Engineer: Which surface of the target does this minibinder cover?

Analyst: It lies across short helices and loops of a Streptomyces pierisin-like domain-containing protein, where acidic side chains mix with exposed aromatic and aliphatic ones. Structures and outcomes alike are computed, not measured, with each effect coming from a comparison of predicted interfaces.

Engineer: Here is the target: MSEIKGEDSHSSTEHTYEGADGPPSWQIDETGEPAEPSETDAARGPYEGGDGASDEGEPEEPPEPDRLAVATDRDVDLSRLGVDVVWREGREPLYRSDNREPAEVFANGFEARDLSNTDLREYVREDDPSAFVSTSYREDIGDDFGGKYTYEIDAPGGIDVNKTLGDHPLSYEEEVAFPGGVRGEYIKSAAPYDYRTSELGESVPNPHYIPEGERVRDN

And the starting binder: DDDDDEAEAAVEALQQILRYTPPEDRDLFEEQFAKFFPGLSPEDVIRRLRSGGPADAARRRRYRFRLRRFRRQFRQAYKARLRARR

Predicted complex (target, then binder):
């Protein structure tokens, strides 16, 4: 969806209403949420999920992955998700269209708007403030949302929305939802997005980004 | 080439909307679609995105951009209808 041709002018009725070129309503910066990023959460590094301890009686099942490992804010009660979610197991690049400037996003990550609302189906259907930060497998997702930047995210996990909820009219967004948000060290880069041409500009690397192979393990 | 890939991605998105819009919401799809493609069916738009050679690339781009605007408007309208039902 990134091929851009020629003229910005749409004819007919849409031409008289050119104010519609602004960012889409699901972008966090357009919701009227307080603009203060949580600076107290920026100092946390990634965590390895804990194992079940030193129980030596019976063979243990593998420990569950830490589903909040990348979260900006871990204060999310995953037991209240309300559906059997399908967690993403791969490490494909993910993308988010967002109006915030790279310096802010690289420092603060993407934060959820309401950590107490874990109703994924309602969030995906209705866009209410929730514990989830949306991303997509699609590099061209800015074509659907129009944010000033397309951020590339290199993070494990997230909820695969299509596999969790089944096919729905918005399945083409190929959404992956991160409970608790995504910390800045998982955000690889930002590319300016030109909505009129559907082109991505030169990518800006995130100096705080830590590739998977460079992460320090606590053991 | 890139133009063919982008046209086909636009077709696939439209086909997913068509396939998965519930029957009770098809009137919304038709109303919104007609605003962007008056006088054309979704099948007509798909045909036009898939037809022609390099000389028709500008037409395919115009259809892709118009379909992009349709998707944004449909998304907003569909979610508003869902909110109205709760």
């Amino acid at each position: 969806m990134s091929e851009i041709k020629g003229e910005d002018s749409h004819s007919s009725t849409e031409h008289t209403y050119e104010g519609a070129d602004g960012p889409p309503s699901w972008q966090i910066d357009e919701t009227g949420e307080p603009a203060e990023p949580s600076e107290t959460d920026a100092a946390r590094g990634p965590y390895e999920g804990g194992d079940g301890a030193s129980d030596e009686g019976e063979p243990e099942e593998p420990p569950e992955p830490d589903r909040l490992a990348v979260a900006t804010d871990r204060d999310v009660d995953l037991s209240r998700l309300g559906v059997d979610v399908v967690w993403r197991e791969g490490r494909e690049p993910l993308y988010r269209s967002d109006n915030r400037e790279p310096a802010e996003v690289f420092a603060n990550g993407f934060e959820a708007r309401d950590l107490s609302n874990t109703d994924l189906r309602e969030y995906v259907r209705e866009d209410d403030p929730s514990a989830f930060v949306s991303t997509s497998y699609r590099e061209d997702i800015g074509d659907d949302f129009g944010g000033k930047y397309t951020y590339e995210i290199d993070a494990p996990g997230g909820i695969d929305v299509n596999k969790t909820l089944g096919d729905h009219p918005l399945s083409y967004e190929e959404e992956v939802a991160f409970p608790g948000g995504v910390r800045g060290e998982y955000i690889k880069s930002a590319a300016p997005y030109d909505y009129r041409t559907s082109e991505l500009g030169e990518s800006v690397p995130n100096p705080h980004y830590i590739p998977e192979g460079e992460r320090v393990r606590d053991n | 080439d890139d133009d063919d890939d982008e046209a086909e991605a636009a077709v696939e998105a439209l086909q997913q909307i068509l396939r998965y819009t519930p029957p009770e919401d098809r009137d919304l799809f038709e109303e919104q679609f007609a605003k962007f493609f008056p006088g054309l069916s979704p099948e007509d738009v798909i045909r036009r995105l898939r037809s022609g050679g390099p000389a028709d690339a500008a037409r395919r781009r115009r259809y892709r951009f118009r379909l992009r605007r349709f998707r944004r408007q449909f998304r907003q309208a569909y979610k508003a209808r869902l909110r109205a039902r709760r």

How do they meet?

Analyst: The binder's helix 1 rests on the target's Tyr172 and the loop from Asp167 to Pro169. Its arginine-rich helix 4 runs from the target's Tyr195, past Asp144 and Leu170, to Arg125 and Glu126. Each step mutates the binder and is compared with the current lead, initially this design.

Engineer: What does F36V do?

Analyst: The modelled interface is about as good as before. Neither side chain at this helix 2 position touches the target steadily, though the pose shifts. The starting design remains the current lead.

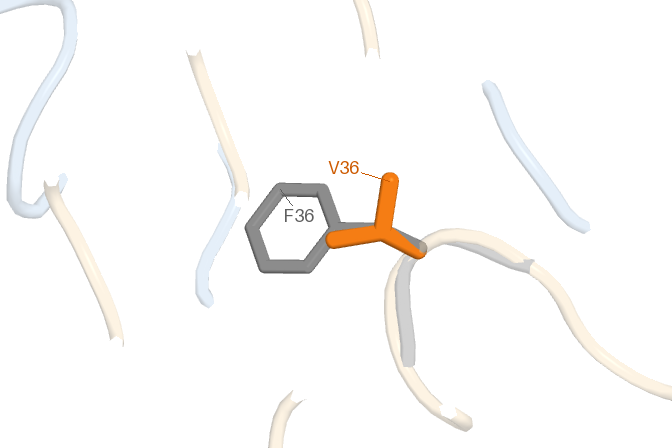
F36V, with the old binder laid onto the new pose and no target residue near enough to draw; close-ups show old side chains in gray, new ones in orange and target residues in blue. In every panel, a dashed line is a polar contact in that particular model; only those that persist from model to model count as bonds in the text.

Engineer: And I17D?

Analyst: A large predicted loss, so it is dropped. The binder's Ile17, in helix 1, packs against the target's Tyr172, whereas the aspartate variant cannot be placed with confidence. A short, charged side chain probably makes a poor partner for that ring, particularly on an already acidic surface.

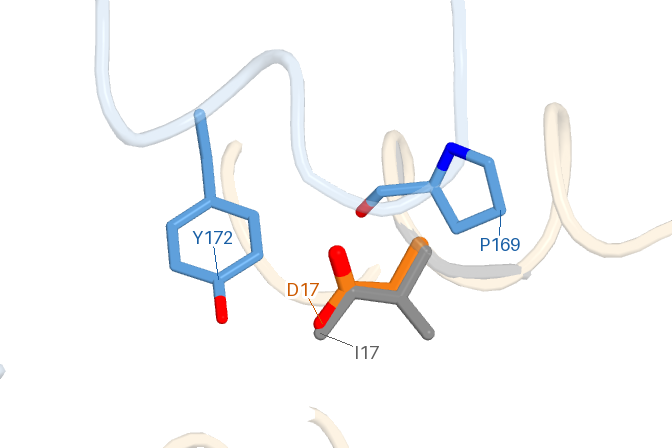
I17D laid onto the earlier pose, beside the target's Pro169 and Tyr172.

Engineer: How does L82N fare?

Analyst: It outperforms the starting design in silico and becomes the current lead. Near the end of helix 4, leucine only packs against the target's Arg125. Asparagine keeps that contact and hydrogen bonds to both the arginine's backbone and its side chain. Those bonds plausibly outweigh the packing that the binder's Tyr20, Phe65 and Lys79 give up as the pose shifts.

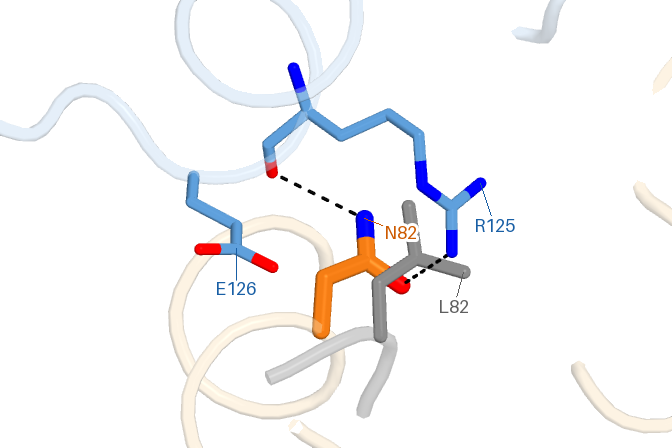
L82N with the target's Arg125 and Glu126.

Engineer: What about Q73F/F74Y/R75I/R83K?

Analyst: The modelled interface deteriorates sharply, with no reliable pose, and the set is discarded. All are in helix 4. In the current lead, Gln73 has no steady contact, Phe74 lies on the target's Pro169, and Arg83 hydrogen bonds to the target's Glu126 backbone. Arg75 packs against the target's Phe145 and Leu170 and forms a salt bridge with Glu173. Isoleucine cannot supply that charge, but the blame cannot be assigned to any one mutation.

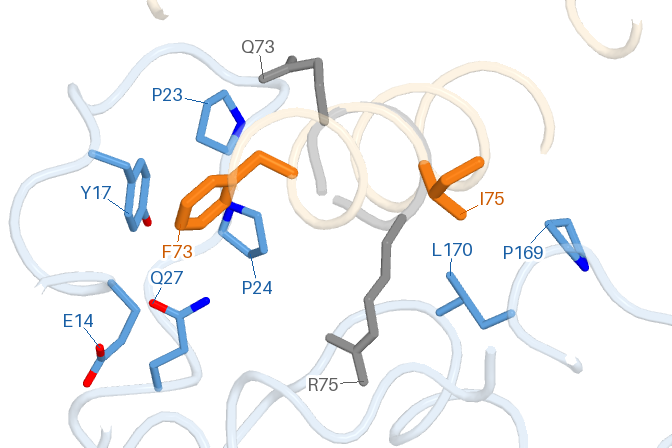
R75I and Q73F, with target residues including Pro23, Pro24, Pro169 and Leu170.

Engineer: What happens with Y78N?

Analyst: It is predicted to weaken binding greatly and is not kept. The binder's Tyr78, in helix 4, covers the target's Pro169 and Leu170 while hydrogen bonding to Arg125. The variant has no dependable pose. Asparagine can hydrogen bond too, but presumably lacks the reach and broad nonpolar face needed here.

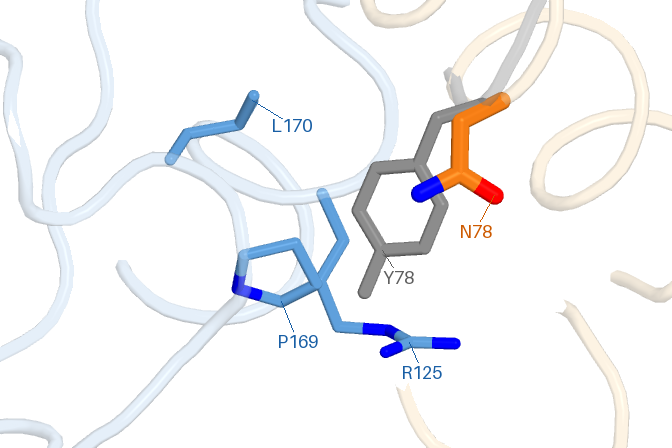
Y78N laid onto the earlier pose, with the target's Arg125, Pro169 and Leu170.

Engineer: And F65K?

Analyst: No appreciable predicted change, so the current lead stays. In helix 4, phenylalanine rests on the target's Thr197, while lysine only grazes Arg196. The pose shifts, and the binder's Arg68 loses its hydrogen bond to the target's Tyr193. The aromatic ring seems dispensable.

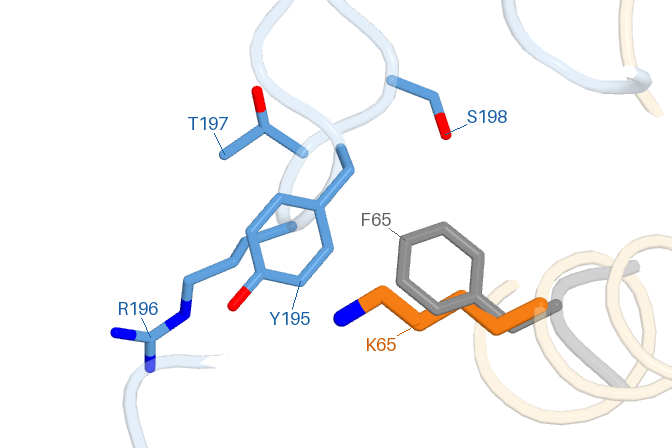
F65K beside the target's Tyr195, Arg196, Thr197 and Ser198.

Engineer: What does T21L do?

Analyst: It performs on a par with the current lead in silico and is left out. In the loop after helix 1, threonine just brushes the target's Pro169, and leucine packs against it. As the pose shifts, the binder's Tyr20 regains that proline but Phe74 loses it, so the result may be a trade of similar contacts.

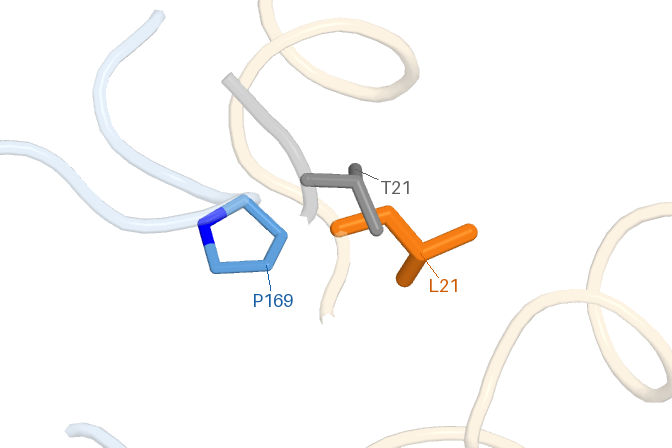
T21L with the target's Pro169.

Engineer: How about D5A/Q16L/F37L/Q76R?

Analyst: The modelled interaction gets stronger, making this the current lead. In helix 1, Gln16 packs on the target's Tyr172 and hydrogen bonds to its backbone; leucine gives up the bond but packs on both Ser171 and Tyr172. In helix 4, Gln76 rests on the target's Pro23, whereas arginine only skims Ser25. Binder positions 5 and 37 make no steady contact before or after. The shifted pose also returns the binder's Tyr20 to the target's Pro169, and Lys79 to the target's Leu170. Broader nonpolar packing is a plausible cause, but the credit belongs to the whole set.

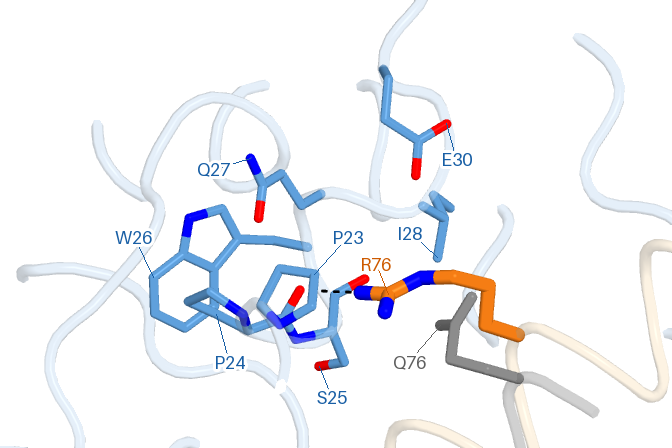
Q76R near target residues including Pro23, Pro24, Ser25 and Trp26.

Engineer: What comes of R75E?

Analyst: It underperforms badly in silico and is set aside. The binder's Arg75 lays its long chain against the target's Phe145 and Leu170 and pairs its charge with Glu173. With glutamate, the binder adopts a different pose, and this residue lands on the target's Trp26. Repulsion from the acidic pocket is a likely reason.

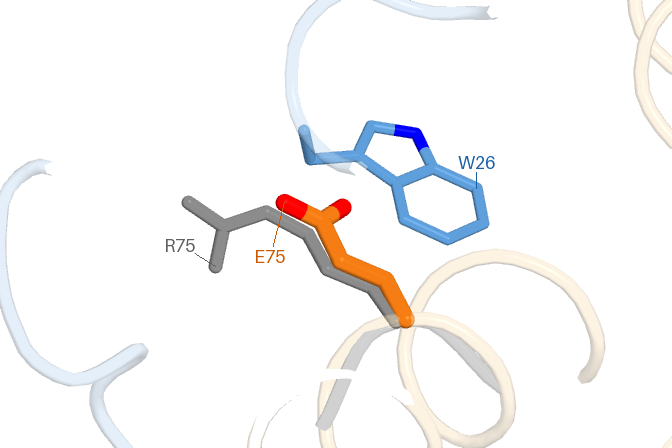
R75E with the target's Trp26, the old binder laid onto the new pose.

Engineer: And F29V?

Analyst: A predicted gain, and it is carried forward as the current lead. Neither phenylalanine nor valine at this helix 2 position has a steady target contact, so the contacts do not explain the result.

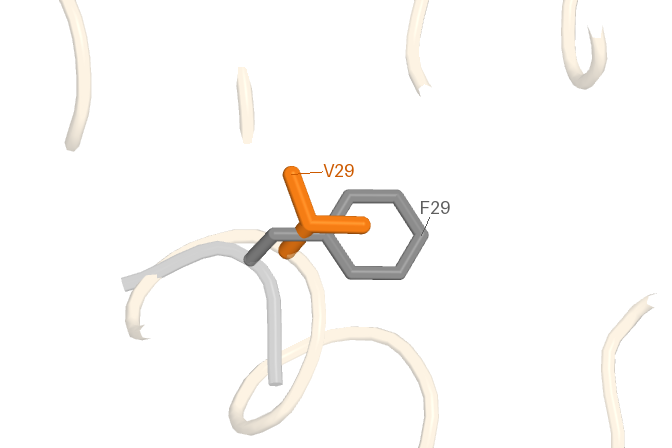
F29V, with no target residue near enough to draw.

Engineer: What about E31K/R72M/Y78D/A80D?

Analyst: The modelled interaction gets much weaker, leaving no trustworthy pose, and the current lead stands. The binder's Glu31 has no steady contact, and Ala80 only grazes the target's Glu7. Arg72, in helix 4, packs on the target's Asp144 and Tyr195 and hydrogen bonds to that tyrosine, a polar role methionine is ill suited to. Y78D removes the ring covering the target's Pro169 and Leu170. That echoes Y78N, though the added negative charge on helix 4 or the loss of Arg72 could also matter.

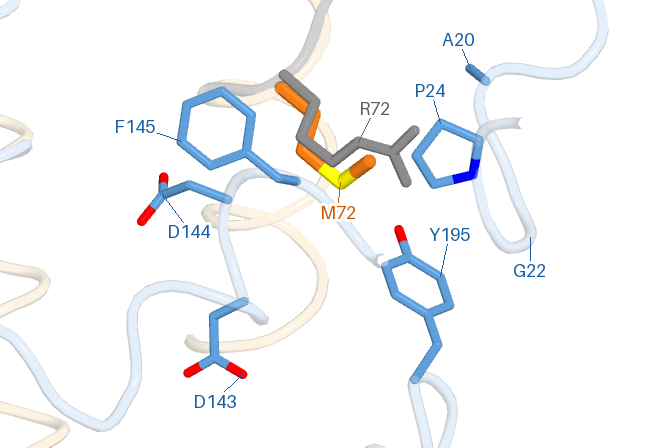
R72M laid onto the earlier pose, with target residues including Asp143, Asp144, Phe145 and Tyr195.

Engineer: How does R68K do?

Analyst: The predicted outcome is essentially level, so arginine stays. From helix 4, it forms a salt bridge with the target's Asp143 and hydrogen bonds to Tyr193, Ser198 and the Tyr195 backbone. Lysine retains the links to Asp143 and Ser198 but loses the tyrosines. A long, positive side chain appears sufficient.

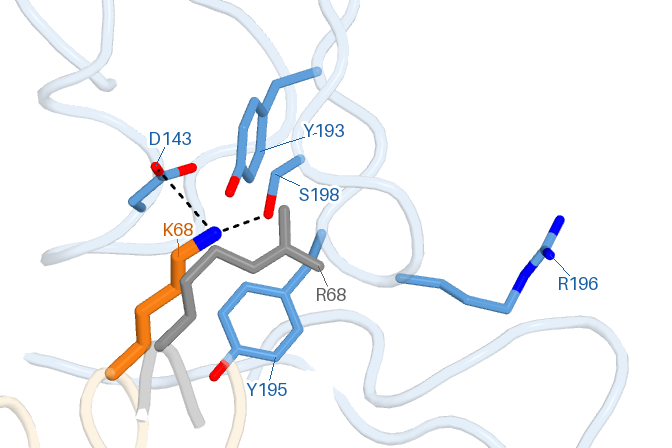
R68K with target residues including Asp143, Tyr193, Tyr195 and Ser198.

Engineer: And E12R?

Analyst: The modelled interface neither improves nor deteriorates noticeably, and the mutation is not kept. Neither residue at this helix 1 position holds a target contact. Positive charge without a partner seems to add little, even against an acidic target.

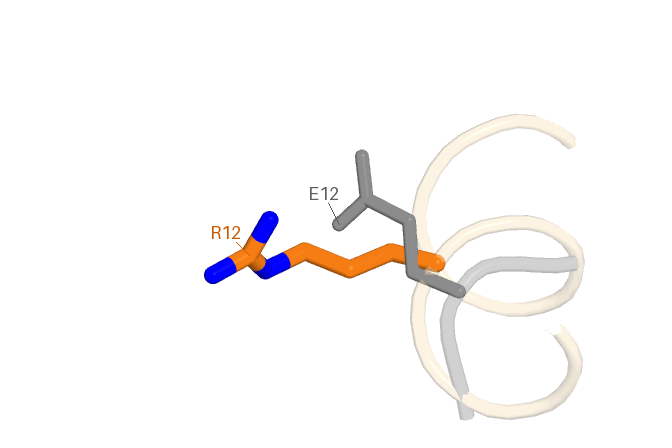
E12R, with no target residue near enough to draw.

Engineer: What does E31Y/R76Y/A77V/R83H do?

Analyst: It brings a heavy predicted loss and is dropped. Binder positions 31 and 77 still have no steady contact, while Tyr76 newly packs on the target's His15. Replacing Arg83 with histidine trades a hydrogen bond to the target's Glu126 backbone for one to Asp128. The pose shifts, and the binder's Arg68 lets go of the target's Tyr193 and Tyr195. R68K sheds those same contacts without a penalty, so they are unlikely to be the whole explanation, and the cause is unresolved.

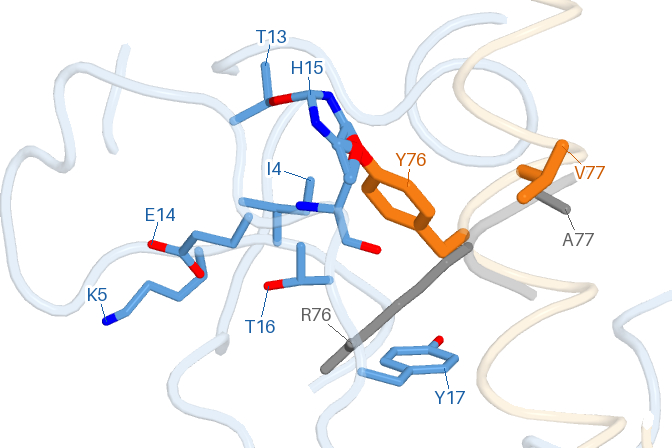
R76Y and A77V, with target residues including Glu14, His15, Thr16 and Tyr17.

Engineer: How about R68K/R75L/Y78L/K79L?

Analyst: The modelled interface deteriorates severely, and the current lead holds. The binder takes a different pose, with Lys68 barely reaching the target's Tyr195 and none of the leucines in steady contact. Gone are Arg75's salt bridges to the target's Asp127 and Glu173, Tyr78's packing and hydrogen bond, and Lys79's links to the target's Asp127 and Val124 backbone. Since R68K alone is neutral, the leucines are the likelier cause as a group: they offer nonpolar bulk but no charge or side-chain hydrogen bonds.

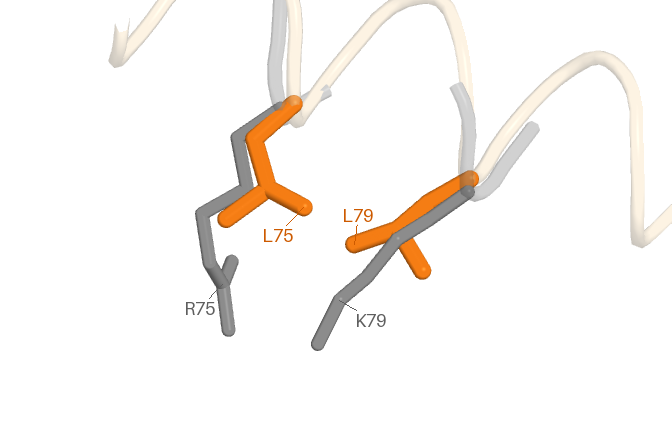
R75L and K79L, the old binder laid onto the new pose, with no target residue near enough to draw.

Engineer: And Y20F?

Analyst: Predicted binding is about unchanged, so tyrosine stays. Phenylalanine loses the hydrogen bond from helix 1 to the target's Asp167 but still packs on Asp167, His168 and Pro169 in a shifted pose. The hydroxyl appears optional.

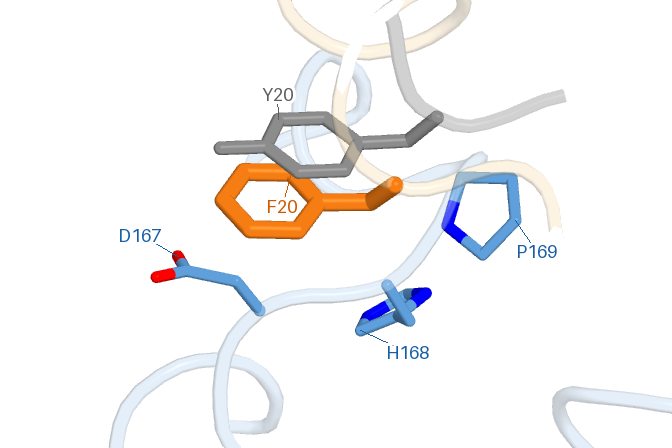
Y20F with the target's Asp167, His168 and Pro169.

Engineer: Which design comes out best overall?

Analyst: The one carrying L82N, D5A/Q16L/F37L/Q76R and F29V. It far outperforms the start in silico, and its interface is predicted with confidence, though real binding is unknown.

Its sequence is: DDDDAEAEAAVEALQLILRYTPPEDRDLVEEQFAKFLPGLSPEDVIRRLRSGGPADAARRRRYRFRLRRFRRQFRRAYKARNRARR

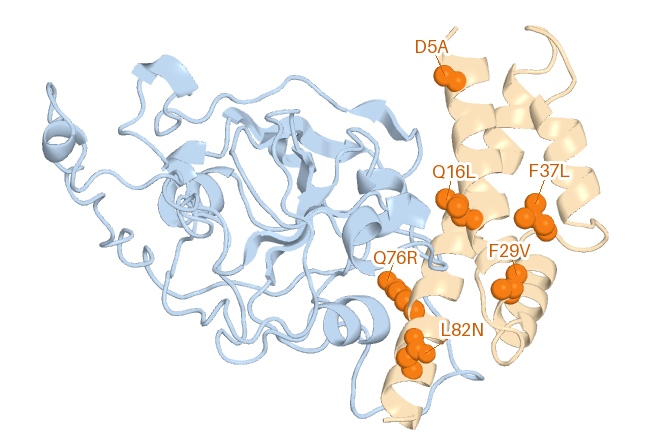
The whole final complex, with the target in pale blue, the binder in pale orange and side chains that differ from the start as orange spheres.

Engineer: So what does this target want from a binder?

Analyst: The predictions favor nonpolar packing around the target's Pro169, Leu170 and Tyr172, bordered by well-placed charges and hydrogen bonds. The clearest evidence on the binder is for hydrophobic Ile17 against Tyr172, long, positive Arg75 reaching Asp127 and Glu173, and aromatic Tyr78 spanning Pro169, Leu170 and Arg125. At position 82, asparagine bonding to the target's Arg125 is preferred over leucine.

The binder's Leu16, Arg72, Phe74, Lys79 and Arg83 also sit in the modelled interface, but none is tested alone. Position 68 accepts arginine or lysine, position 20 accepts tyrosine or phenylalanine, and position 65 tolerates losing its ring. Valine is favored at 29 for reasons the contacts do not reveal.

The predictions argue against acidic residues at binder positions 17 and 75, small polar replacements for Tyr78, and turning the charged and hydrogen-bonding face of helix 4 into a purely hydrophobic one.